Engineer: The target is the ribosomal silencing factor RsfS from a Bacteroidota bacterium: MSKRAAPAKTALPTAERLALVQEVLASKKVEDILSLDLRSLGYLLCDYFVIGTAESDRQAQAAVDGILTRLKEVEGPLDSYRVEGYEVGQWILLDLGDIIVHVQQPEVRRYYRLEELWGDAKQYPYA

The starting nanobody, numbered sequentially, is: QVQLVESGGGLVQPGGSLRLSCAASGFTFFVAIMSWVRQAPGEGFEWVSSIITPRNTRDGDSAKGRFTTSRDDAKNTLYLQMSNLQPEDTGVYYCATEGPSDSGVGLASWGQGTQVTVSS

Folding the sequences together gives this model.
């Protein structure tokens, strides 16, 4: 498939996207940031989950907005992405294709325990 | 918009088998916890099973040893393979999802259900 390059901007490699996502989450004071490497499971639908805890709906929204803003600044227009749960803000899912970002309020984080449910994935805490 | 559509129900004799399907759309299916829930006539809802990944399922007591829950994440489809069906398994079987939604968290979305009738 031939893709026209965007002027002065191209999609980052997944590893660089992952680092940018983590940095933005940290800049928005999202806590307990954890990356799960799904590639080790042979899962072909995405490469990573990134999970973080936000104390409020507004903080979760700001974190997701910040990720999208920074990715668009670096990569240009994003081909596709999906955001779920944004308005309620108890659990916001940002589907970037290669990376699924989960921003959860503390009670949701503790209830679902995604890191345990996906516990066969190799996991990397951020800072 | 989240949509869940169950199919595959019907009339079967005791000891028989059915395979239920649930076609899903409007959300990122593969990250969602998917569940089967049933309701017998005149009774409340009974959790049948939940599946997180193709290899991570949880079965309720009614499902153990007889029902197999699976998912095809590429096709956004949840399955329930039922075997050795008995009259007590008669009811409406619902597909439900848990995950992020603008309706809140928990079993936020349900399908319309598919009727399973086990009778001679």
């Amino acid at each position: 498939m031939s893709k026209r390059a965007a002027p002065a901007k191209t999609a980052l490699p997944t590893a660089e996207r992952l680092a940018l996502v983590q940095e933005v989450l940290a800049s928005k004071k999202v806590e307990d940031i954890l990356s799960l490497d799904l590639r080790s499971l042979g899962y072909l639908l995405c490469d990573y989950f990134v999970i973080g805890t936000a104390e409020s709906d507004r903080q979760a929204q700001a974190a997701v907005d910040g990720i999208l803003t920074r990715l668009k600044e670096v990569e240009g227009p994003l081909d596709s992405y999906r955001v779920e749960g944004y308005e309620v803000g108890q659990w916001i899912l940002l589907d970037l294709g290669d990376i699924i970002v989960h921003v959860q309020q503390p009670e949701v984080r503790r209830y679902y325990r995604l890191e345990e449910l996906w516990g066969d994935a190799k996991q990397y805490p951020y800072a | 918009q989240v949509q869940l559509v169950e199919s595959g129900g019907g009339l079967v004799q005791p000891g028989g088998s059915l395979r239920l399907s649930c076609a899903a759309s409007g959300f990122t299916f593969f990250v969602a916890i998917m569940s089967w829930v049933r309701q017998a006539p005149g009774e409340g809802f009974e959790w049948v099973s939940s599946i997180i990944t193709p290899r991570n399922t949880r079965d309720g007591d009614s499902a153990k040893g007889r029902f197999t829950t699976s998912r095809d994440d590429a096709k956004n489809t949840l399955y329930l393979q039922m075997s050795n069906l008995q009259p007590e398994d008669t009811g409406v079987y619902y597909c439900a999802t848990e995950g992020p939604s603008d309706s809140g968290v928990g079993l936020a979305s349900w399908g319309q259900g598919t009727q399973v009738t086990v009778s001679s």

Analyst: All structures and binding changes here are computed predictions, not laboratory measurements.

Engineer: The first variant has I to Q at position 33 in CDR1 and I to P at position 52 in CDR2. These isoleucines rest against target Y112 and L117, respectively.

Analyst: The modelled interface improves, and this becomes the template. Both new residues keep the same partners, so the contacts don't explain the gain, and neither edit can be credited alone.

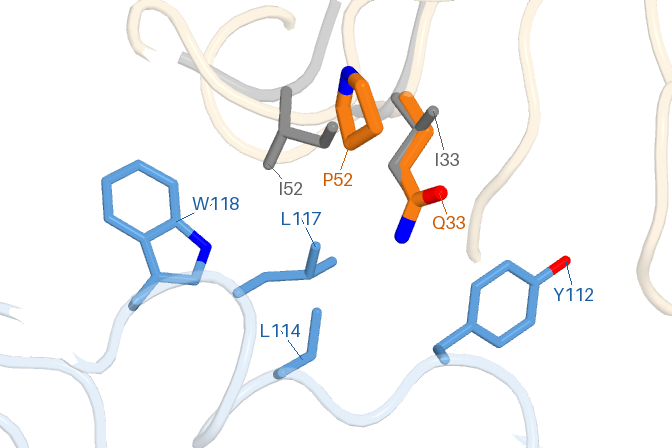
Edits I to Q at 33 and I to P at 52 near target Y112 and L117, with old side chains gray, new ones orange and target residues blue. The close-ups each come from a single predicted structure, whose polar contacts are dashed; the text counts only contacts that most of the models share.

Engineer: What about P to Y at position 100 in CDR3? The proline sits against target E84, W91 and L93.

Analyst: Binding is predicted to be weaker. Tyrosine keeps those neighbours and adds a hydrogen bond to E84, but the loop may need proline's rigidity.

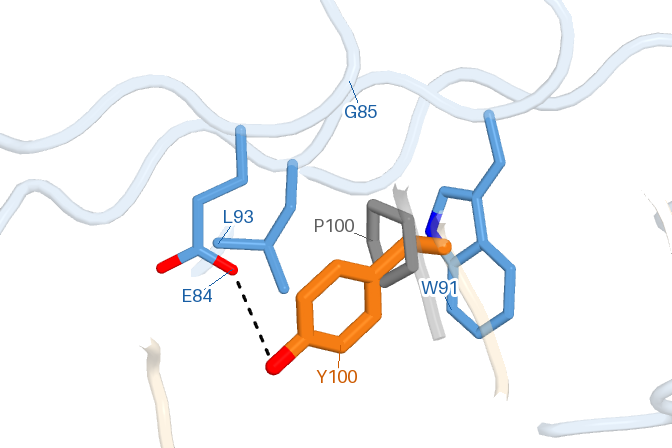
P to Y at 100, beside target E84, W91 and L93.

Engineer: And V to F at position 31 in CDR1, where valine touches target F49, L93 and H102?

Analyst: The modelled interface deteriorates sharply. The ring keeps these contacts and reaches target W91, but probably crowds the site.

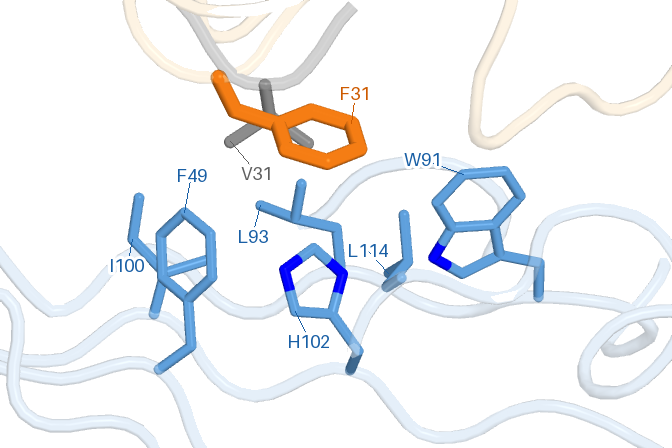
V to F at 31, among target F49, W91, L93 and H102.

Engineer: Next is S to P at position 103 in CDR3. The serine only grazes target V88.

Analyst: The score is essentially unchanged, so the template stays. Proline meets target Q90, W91 and V108, while a backbone hydrogen bond to target Y112 passes from binder G106 to G104. The loop seems to rearrange without net benefit.

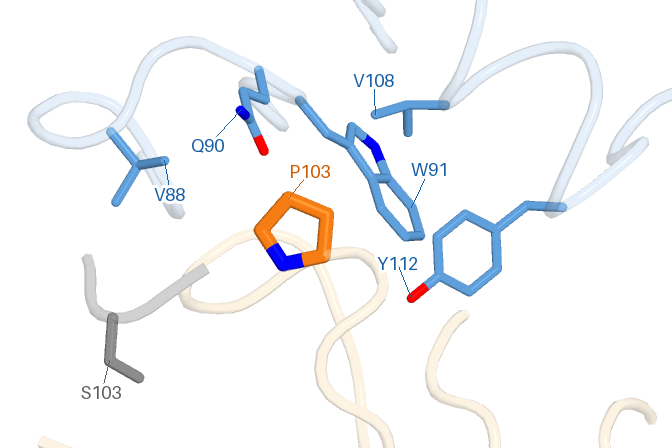
S to P at 103 near target Q90, W91 and V108, with the old binder overlaid on the new pose.

Engineer: How about T to L at position 28 in CDR1? Threonine hydrogen-bonds to target E84 and D95, touches L93, and also holds E84 through its own backbone.

Analyst: That variant is inferior by the score. Leucine keeps the backbone bond and lies against target L93, D95 and I100, but has no hydroxyl to offer the acidic residues, a likely cost.

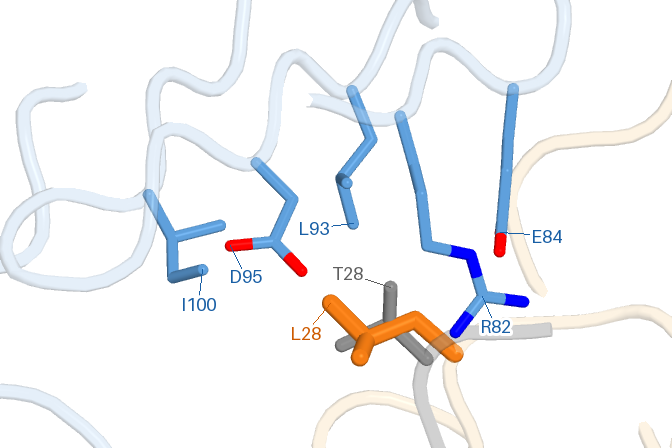
T to L at 28, near target E84, L93, D95 and I100.

Engineer: Take two CDR1 edits, G to I at position 26 and F to Y at position 30. Glycine brushes target R82; phenylalanine nestles against target L45, C46, F49 and I100.

Analyst: Predicted binding is much weaker. Both new residues touch target L45, and the tyrosine reaches target W118 but leaves C46 and I100. Binder T28 loses its hydrogen bonds, suggesting a displaced loop.

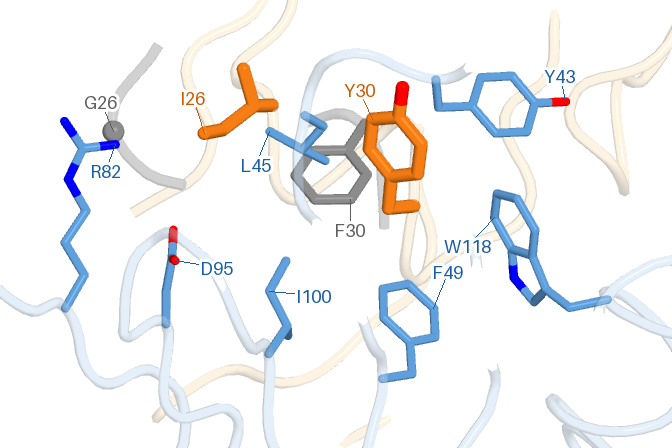
G to I at 26 and F to Y at 30, with target L45, F49, R82 and W118.

Engineer: What of T to I at position 28, replacing the threonine bonded to target E84 and D95?

Analyst: The modelled interface deteriorates. Isoleucine contacts target R82, E84 and D95 and retains the backbone bond. It is branched like threonine, so branching without the hydroxyl appears insufficient.

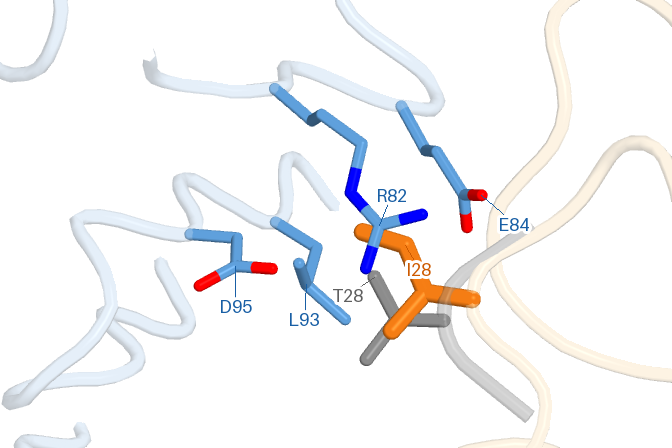
T to I at 28, beside target R82, E84 and D95.

Engineer: Now F to L at position 27 in CDR1, with V to D at position 105 in CDR3. The phenylalanine's backbone bonds to target R82; valine touches target V108 and Y112.

Analyst: Predicted binding stays about level, and the template stands. Both replacements make little contact, but binder L107 moves onto target W91, V108 and Y112, perhaps standing in for the valine.

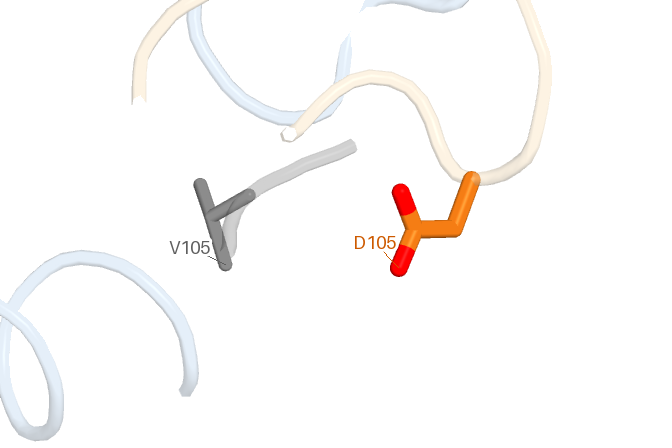
V to D at 105, with the old binder overlaid on the new pose and no target residue near enough to draw.

Engineer: Consider G to Q at position 26 and G to D at position 99 in CDR3. The first glycine skims target R82, the second target W91 and Y112.

Analyst: The pair is inferior by the score. Glutamine adds little, while aspartate lands near target E84, which binder P100 no longer touches. Repulsion between the acids is plausible, though not isolated here.

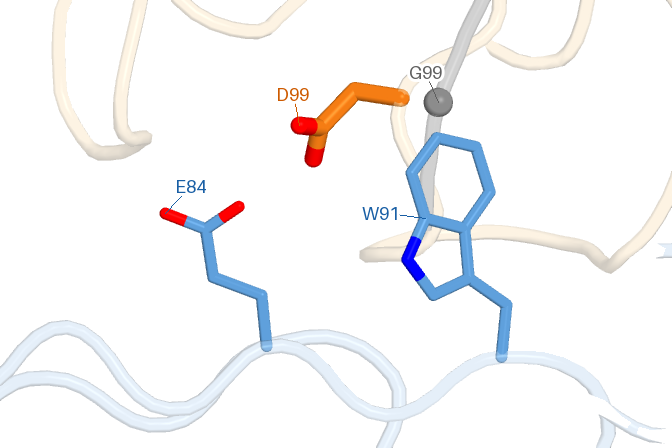
G to D at 99, near target E84 and W91.

Engineer: And T to N at position 28, again replacing the partner of target E84 and D95?

Analyst: It is predicted to bind far more weakly. Asparagine bonds to D95, but both bonds to E84 disappear. Polarity alone seems inadequate without the right geometry.

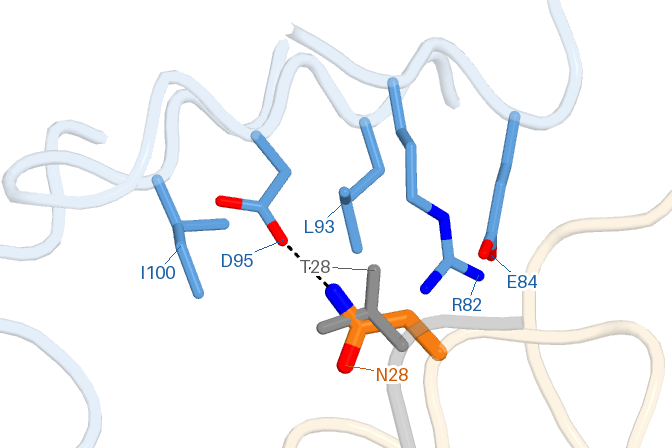
T to N at 28, near target E84 and D95.

Engineer: What does F to Y at position 30 do alone? The phenylalanine lies against target L45, C46, F49 and I100.

Analyst: The modelled interface deteriorates. Tyrosine bonds to the L45 backbone but gives up F49 and I100, and binder V31 leaves target L93. This oily patch probably accommodates a hydroxyl poorly.

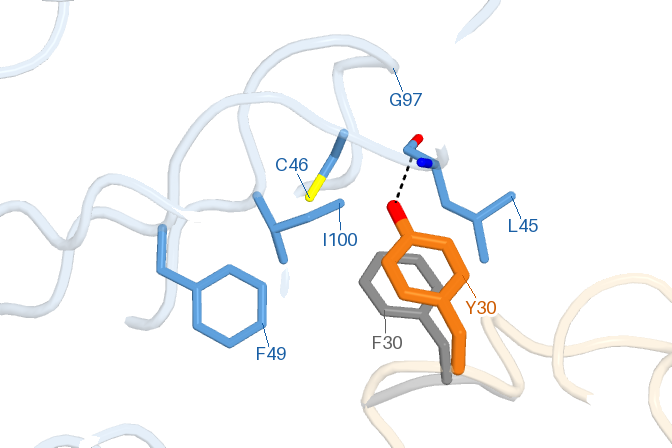
F to Y at 30, among target L45, C46, F49 and I100.

Engineer: Then F to T at position 27, whose backbone bonds to target R82?

Analyst: The variant is far inferior by the score. The new threonine bonds to target E84 instead, and binder T28 loses its hold on E84. The loop has apparently slipped out of position.

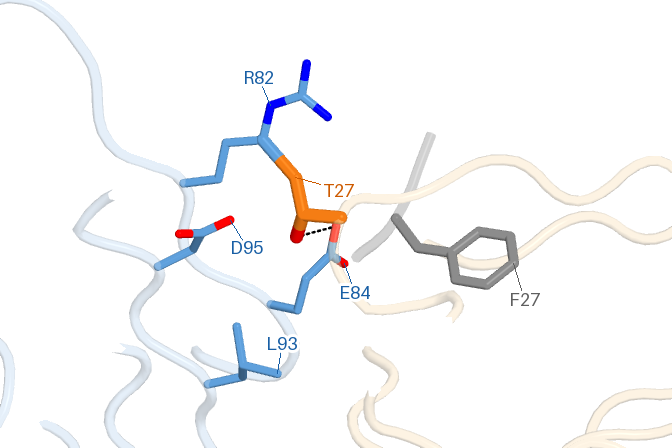
F to T at 27, near target R82 and E84.

Engineer: Suppose we pair T to S at position 28 with G to Q at position 99. Threonine bonds to target E84 and D95; glycine lightly touches target W91 and Y112.

Analyst: Predicted binding weakens. Serine keeps the E84 bonds but loses target D95 and L93, and glutamine only grazes E84. Threonine's methyl may help orient its hydroxyl, but either edit could be responsible.

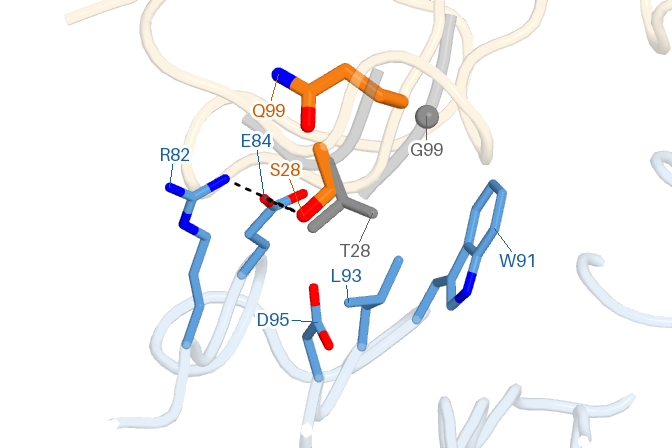
T to S at 28 and G to Q at 99, with target E84, W91, L93 and D95.

Engineer: In CDR2, take T to Y at position 53 and R to W at position 55. Threonine rests on target L117 and W118; arginine bonds to the backbone of target L41.

Analyst: These are inferior by the score. Tyrosine bonds to target D120, and tryptophan leans on target L41 and Y43. The new contacts seemingly don't repay the original packing and hydrogen bond.

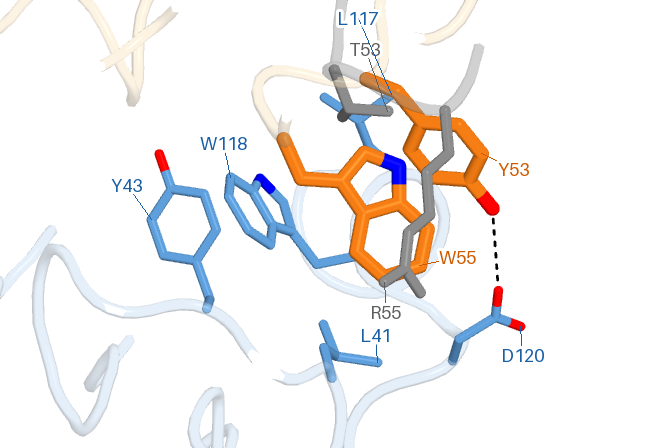
T to Y at 53 and R to W at 55, with target L41, Y43, L117, W118 and D120.

Engineer: What about V to A at position 31, trimming the side chain against target F49, L93 and H102?

Analyst: It is predicted to bind more tightly and becomes the template. Alanine itself makes only faint contact, but binder T28 settles against target D95 and binder N56 bonds to the backbone of target L117. Given phenylalanine's result here, less bulk probably lets the neighbours seat better.

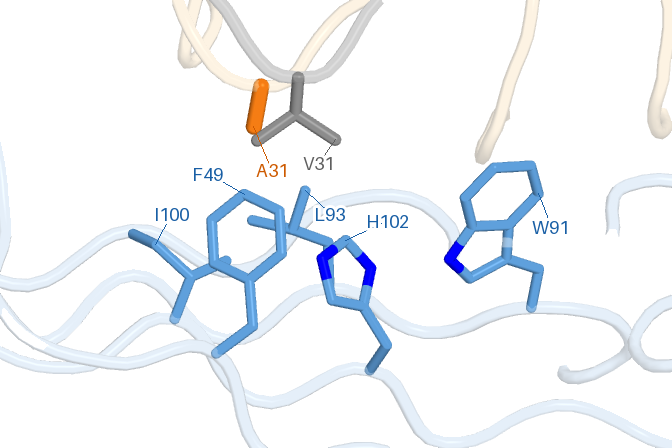
V to A at 31, near target F49, L93 and H102.

Engineer: On that template, take T to N at position 28 and F to L at position 30. Threonine holds target E84 and D95; phenylalanine contacts target Y43, L45, C46 and I100.

Analyst: The modelled interface deteriorates greatly. Asparagine keeps only D95 and leucine only L45. Asparagine alone was already very costly, so leucine's share is unclear.

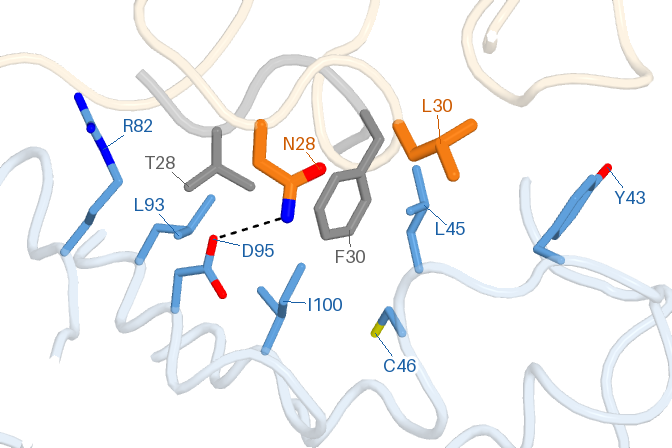
T to N at 28 and F to L at 30, with target Y43, L45, C46, D95 and I100.

Engineer: How about T to F at position 28 with S to P at position 103? Threonine bonds to target E84 and D95; serine brushes target V88.

Analyst: Much weaker binding is predicted. Phenylalanine spreads over target R82, V83, E84, L93 and D95 without side-chain hydrogen bonds, and proline meets target Q90 and V108. Binder D102 loses its bonds to the target backbone. The proline edit was neutral on the earlier template, so phenylalanine is the likelier cause.

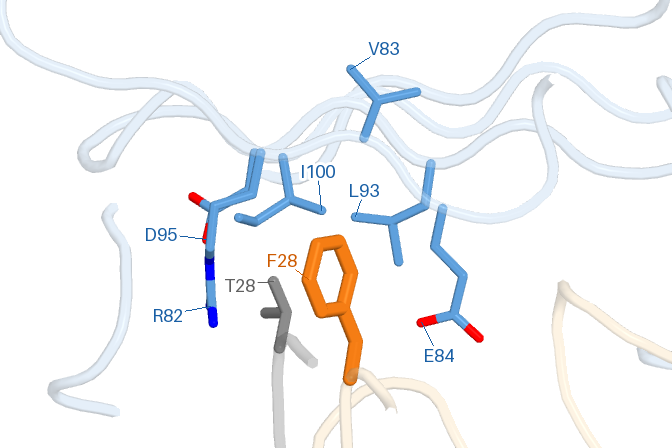
T to F at 28, against target R82, V83, E84, L93 and D95.

Engineer: And P to V at position 100, where proline touches target E84, W91 and L93?

Analyst: The modelled interface deteriorates. Valine keeps those partners, but binder E98 loses its hydrogen bond to target Y112. As with tyrosine, the loop may miss proline's constraint.

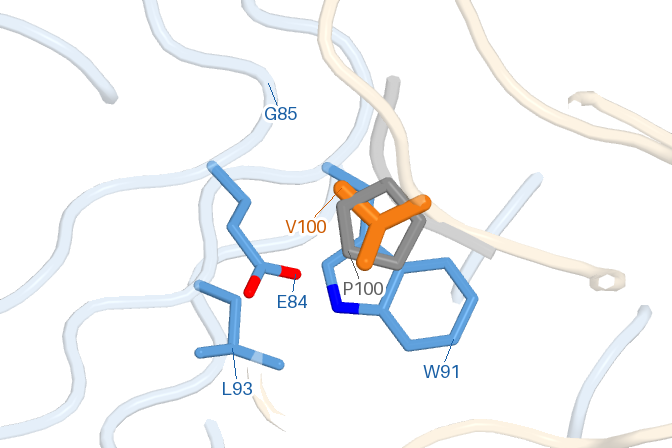
P to V at 100, beside target E84, W91 and L93.

Engineer: Which design is best overall?

Analyst: The one carrying I to Q at position 33, I to P at position 52 and V to A at position 31. It is far superior to the start by the score, with a confidently predicted interface: QVQLVESGGGLVQPGGSLRLSCAASGFTFFAAQMSWVRQAPGEGFEWVSSIPTPRNTRDGDSAKGRFTTSRDDAKNTLYLQMSNLQPEDTGVYYCATEGPSDSGVGLASWGQGTQVTVSS

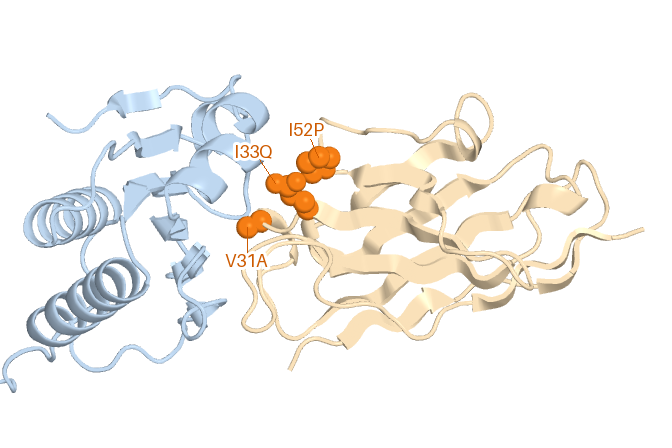
The final complex, with the target pale blue, the binder pale orange and the changed side chains as orange spheres.

Engineer: What does this target want from a binder?

Analyst: In CDR1, the predictions favor threonine at 28, bonding to target E84 and D95, phenylalanine at 30 on the hydrophobic patch around target L45 and I100, and a small residue at 31. In CDR2, they favor compact residues at 52 to 54 against target L117 and W118, with binder R55 and N56 bonding to the target backbone.

In CDR3, they favor proline at 100 against target W91 and L93. The modelled interface also has binder E98 bonding to target Y112 and binder D102 to the backbone of target Y86 and E87, though neither was varied. Positions 103 and 105 look more tolerant.

They disfavor bulk at 31, tyrosine at 30, edits that pull binder T28 off target E84, and possibly an acid at 99. Extra contacts alone are no guarantee of tighter predicted binding.